Scientist: There is a tryptophan on one of the helices at this site, with a glycine right beside it. The target is 2'-deoxynucleoside 5'-phosphate N-hydrolase 1, from candidate phyla bacteria, and the binder is a 94-residue minibinder.

The target sequence is MKIYISHSTHADYENNLYQVLRNSELNNKYEIFLPHEQSVAPVSSKDYIKQCDLVVAEVSYPATGQGIELGWANVFETPIVCVFKKGAKTARSLQIVSTDFIEYESGADLVQKLAAYLSSYK

The starting binder is SKKILKKVLKLAKKILKRASKREKISSEDLKELIKALKKAAKEEEDEDAADAFEDDAAFLSFFAIADVFSDKAFDTLSKILDLVIEDVEELLSQ

How do they meet?

Colleague: Every structure here is modelled, and every verdict on binding is a prediction from that model's interface score, not a measurement. Binder helix 3 lays F62 against that tryptophan, target W72, and F59 against target L70, S93, L94 and V97. Helix 4 reaches target N74, R92 and I96. Each round alters the parent, meaning the best design so far, and is compared with it.

Scientist: The first round makes the substitutions F59Y and L83F in the binder.

Colleague: The pair underperforms in silico. Y59 trades target V97 for G67, while F83 keeps the leucine's neighbors. A hydroxyl may fit poorly in the largely nonpolar patch around 59, but the two effects can't be separated.

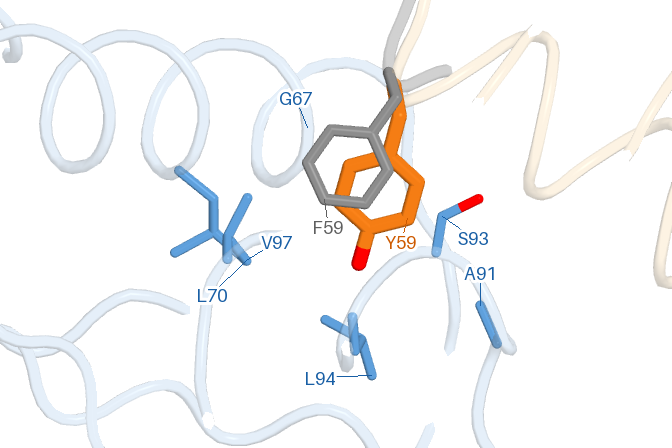
F59Y beside target L70, S93, L94 and V97, with the old side chain gray, the new one orange and target residues blue. Only one of the repeated predictions is pictured each time, with dashes for its possible hydrogen bonds; only those that persist from model to model count as bonds in the text.

Scientist: What about A58N, F59D, A73V and T76L?

Colleague: That design is far inferior by the score, and the model cannot place it reliably. Putting a charge where F59 met target leucines could be costly, as could removing T76's hydrogen bond to target N74.

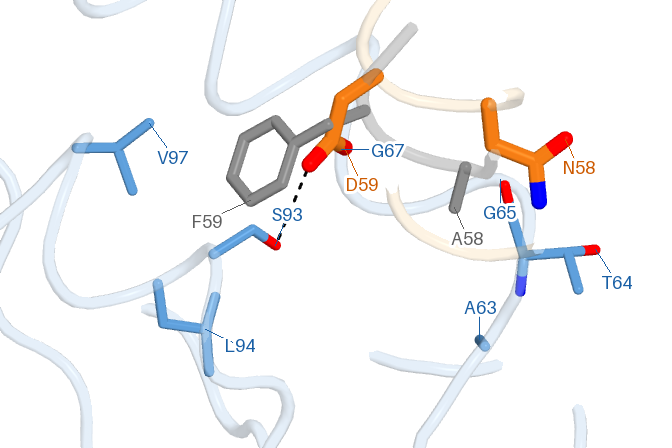
F59D and A58N near target T64, G67, L94 and V97.

Scientist: And D51W with T76A?

Colleague: The calculation disfavors it. W51 rests on target P62 and K89 but gives up the aspartate's salt bridge to K89. A76 cannot hydrogen-bond to target N74 and only grazes it. Either loss may matter.

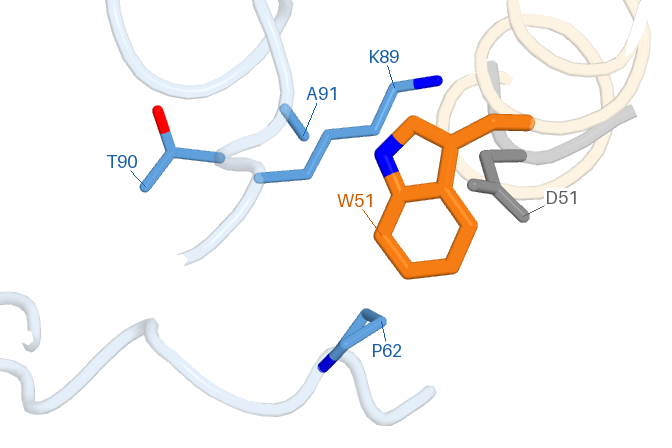
D51W with target P62, K89, T90 and A91.

Scientist: Next come D51I and L83F.

Colleague: These outperform the parent in silico, and both are carried forward. I51 lies against target K89, while binder E47 picks up a salt bridge to it, plausibly replacing the lost charge pair. F83 still covers target R92, S93 and I96. Neither substitution is tested alone, so credit stays with the pair.

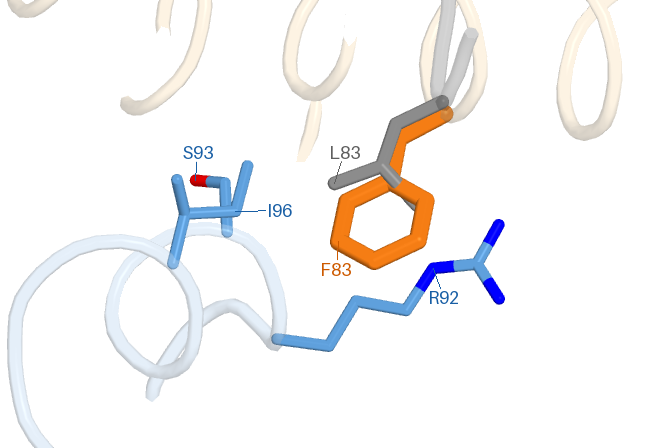
L83F with target R92, S93 and I96.

Scientist: How do F62V and K79L fare?

Colleague: They are predicted to bind much more weakly, and no dependable arrangement emerges. In the parent, F62 spans target I68, G71, W72 and V75, and K79 leans on target I96. Valine is probably too short to replace the ring, though K79L may contribute.

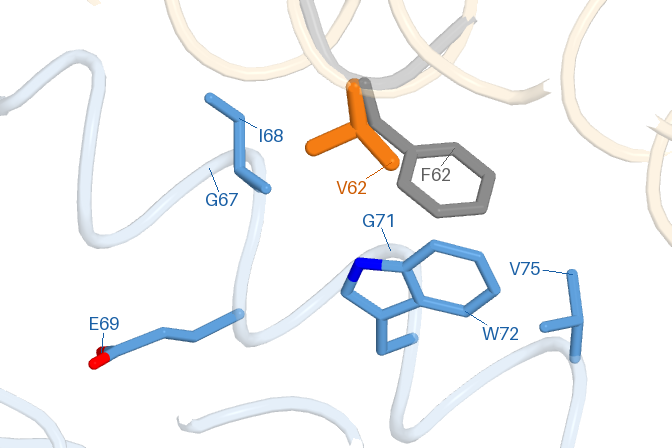
F62V laid onto the parent's pose, with target I68, G71, W72 and V75.

Scientist: Take A58M, F59W, S61G and D87N.

Colleague: The set is strongly disfavored by the calculation. M58 reaches target A63 and G67, and W59 keeps the phenylalanine's partners while hydrogen-bonding to target S93. But G61 leaves target I68, and the salt bridges from binder 87 to target R92 and from binder E47 to target K89 disappear. Those losses may outweigh the additions.

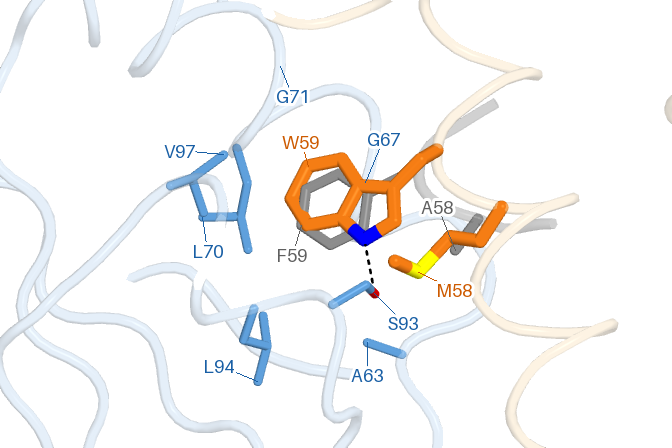
F59W and A58M among target A63, G67, L70, S93, L94 and V97.

Scientist: What does F62M do alone?

Colleague: It underperforms by a wide margin in silico, leaving the binder's placement uncertain. Methionine is hydrophobic too, so that property seems insufficient. Target G71 has no side chain, and I infer that a flat, rigid ring suits the space it leaves between I68, W72 and V75.

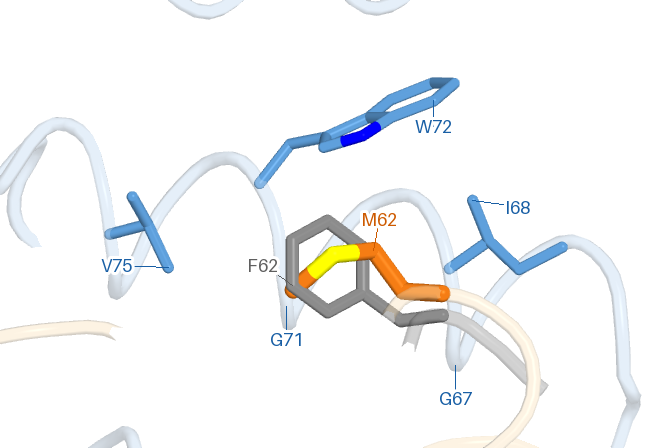
F62M with target I68, G71, W72 and V75.

Scientist: Then E54P and K72G?

Colleague: By the score, they are far inferior. P54 settles against target P62, but binder G72 loses target N74, and binder E47 releases target K89. Proline and glycine both tend to destabilize helices, which may add to the damage.

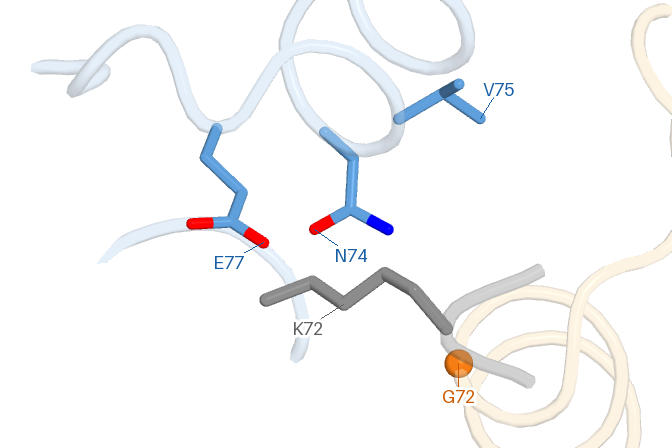
K72G near target N74, V75 and E77.

Scientist: Suppose we have K38V and D87E.

Colleague: Predicted binding is weaker. K38, on binder helix 2, only brushes target T64, and valine makes no lasting contact. E87 keeps its charge yet loses the salt bridge to target R92, so side-chain length may matter there.

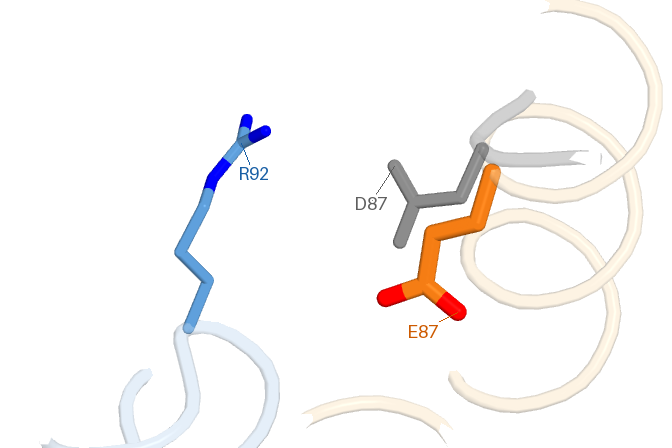
D87E with target R92.

Scientist: What of E47Q, A58G, S61H and I80E?

Colleague: That combination is inferior by the score. Neutral Q47 lets go of target K89, as does binder I51. G58 remains marginal, H61 stays on target I68, and E80 keeps target I96 while hydrogen-bonding to S93. The loosened hold on K89 is one plausible cause.

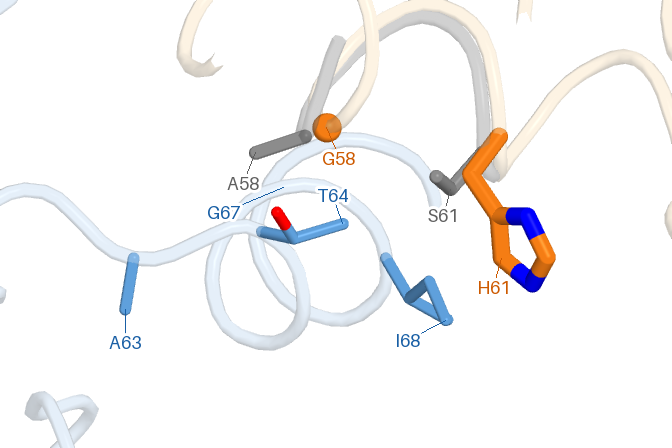
A58G and S61H with target A63, T64, G67 and I68.

Scientist: And A58Q with F59K?

Colleague: The calculation heavily disfavors them. Q58 hydrogen-bonds to target Q66 and the A63 backbone, but K59 abandons target L70, L94 and V97. The binder shifts, and its E47 and I51 lose target K89. A charge at 59 again looks ill-suited, though it isn't isolated.

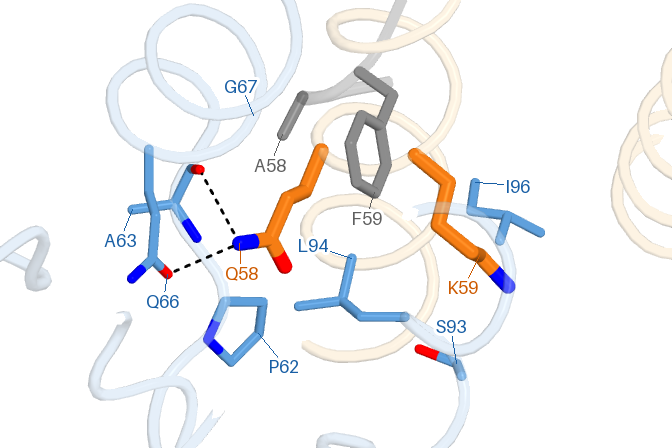
A58Q and F59K with target A63, Q66, S93, L94 and I96.

Scientist: How about just K72E?

Colleague: It is predicted to bind more weakly. The binder's lysine lies against target N74, whereas glutamate finds no stable partner. Nearby target E77 may also repel the new negative charge.

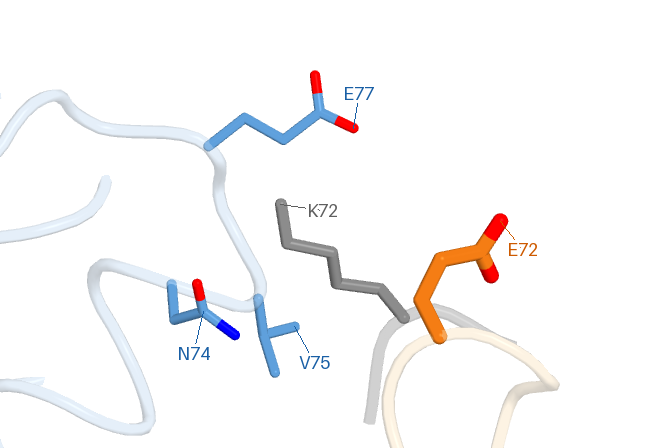
K72E near target N74, V75 and E77.

Scientist: What happens with D56N and S61P?

Colleague: They underperform in silico. N56 gains a hydrogen bond to target S93, and P61 touches target T64 as well as I68, so the contacts don't explain it. Proline might strain binder helix 3.

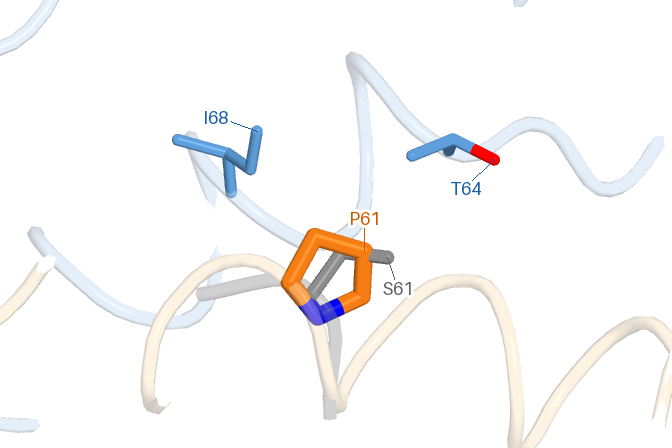
S61P with target T64 and I68.

Scientist: Now S1G, A52D, A58D and K79Q.

Colleague: The calculation favors this set, and all four join the parent. Where A58 hardly met the target, D58 hydrogen-bonds to the backbone of G65, Q66 and G67. A target helix begins there, and such exposed amide groups generally suit a carboxylate. D52 adds a hydrogen bond to the target R92 backbone, Q79 stays on target I96, and G1 has no steady contact. The new bonds are a likely explanation, though no substitution is isolated.

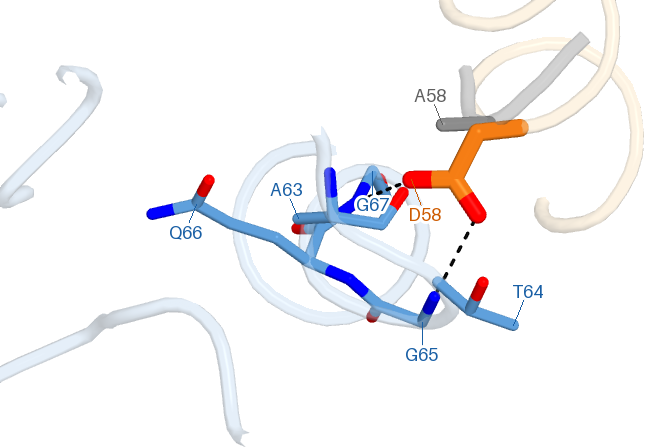
A58D with target T64, G65, Q66 and G67.

Scientist: Where do F62A and V68F land?

Colleague: Much weaker binding is predicted. A62 still touches target I68, G71 and W72 but no longer reaches V75. Binder V68, in a loop, rests on target W72, and phenylalanine there loses that contact. D58 also sheds backbone hydrogen bonds. The result fits a need for the ring at 62, though V68F may share the blame.

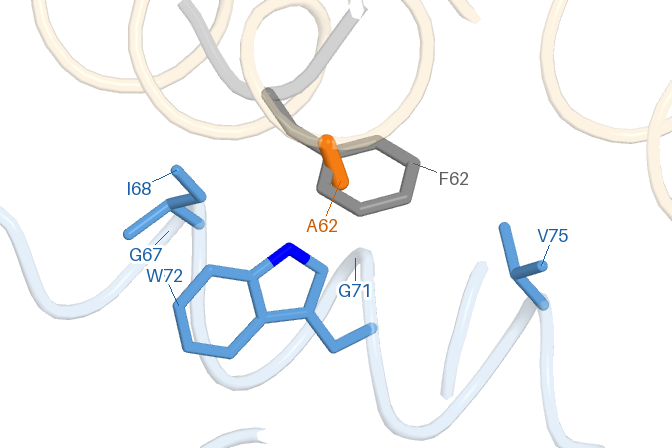
F62A with target I68, G71, W72 and V75.

Scientist: Consider F59L and E90K.

Colleague: This pair is superior by the score and becomes the parent. L59 keeps target L70 and S93 while giving up G67, L94 and V97, and neither residue at binder 90 holds the target. The contacts offer no clear reason for the gain, but position 59 evidently can do without a ring.

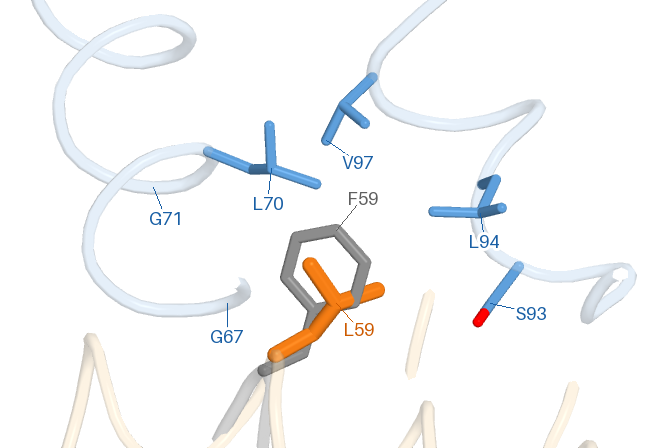
F59L with target G67, L70, S93, L94 and V97.

Scientist: And E47V, D58V, F62M and K72R?

Colleague: Together they underperform badly in silico. V47 loses the salt bridge to target K89, V58 cannot make the aspartate's backbone hydrogen bonds, and M62 misses target I68 and V75. Binder R72 gains contacts with target V75 and E77 and a bond to the N74 backbone, apparently too little to compensate.

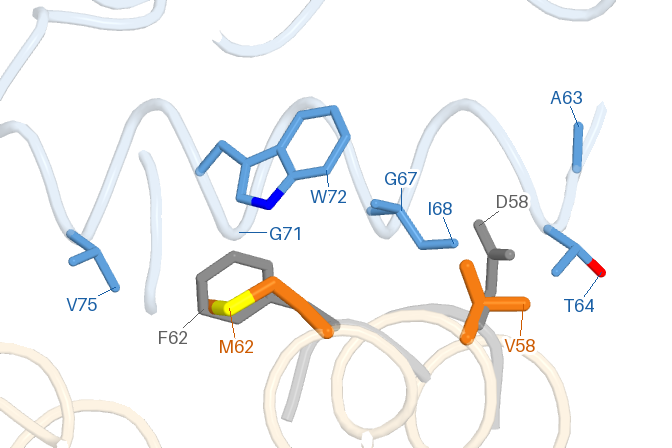
D58V and F62M with target A63, G67, I68, G71, W72 and V75.

Scientist: What does D55G give?

Colleague: It is predicted to bind more tightly, and it is kept. D55 sits against target A91 and L94 and hydrogen-bonds to S93, whereas glycine only skims A91 and S93. Binder I51 now reaches target T90, though D58 slips off target T64. Perhaps removing the aspartate relieves crowding or the cost of burying a charge.

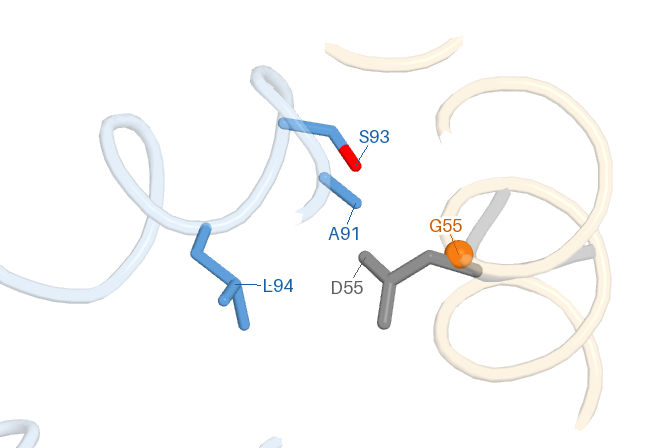
D55G with target A91, S93 and L94.

Scientist: Which design is best overall?

Colleague: That one, which is far superior to the start by the score and has a confidently predicted interface. It carries S1G, D51I, A52D, D55G, A58D, F59L, K79Q, L83F and E90K.

Its sequence is GKKILKKVLKLAKKILKRASKREKISSEDLKELIKALKKAAKEEEDEDAAIDFEGDADLLSFFAIADVFSDKAFDTLSQILDFVIEDVEKLLSQ

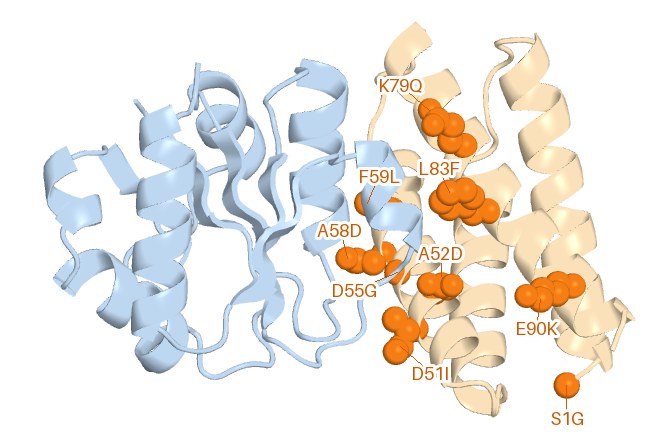
The final complex, with the target pale blue, the binder pale orange and side chains that differ from the start as orange spheres.

Scientist: So what does this target want from a binder?

Colleague: The predictions favor phenylalanine at binder 62, over target G71 and between I68, W72 and V75, with binder A66 and V68 also against W72. They favor glycine over aspartate at 55, and lysine over glutamate at 72, beside target N74. Those preferences at 62, 55 and 72 each have support from a lone substitution.

The rest comes from combinations, so it is less certain. The favored design has aspartate at 58 for the backbone around target G65 and G67, aspartate at 52 for the R92 backbone, and leucine at 59 against target L70. Binder E47, D48 and I51 hold target K89, while E86 and D87 pair with target R92. T76 hydrogen-bonds to target N74, and Q79, I80 and F83 cover target I96.

The calculations argue against replacing F62 and, more tentatively, against a charge at 59, proline within helix 3, or giving up the salt bridges from 47 and 87.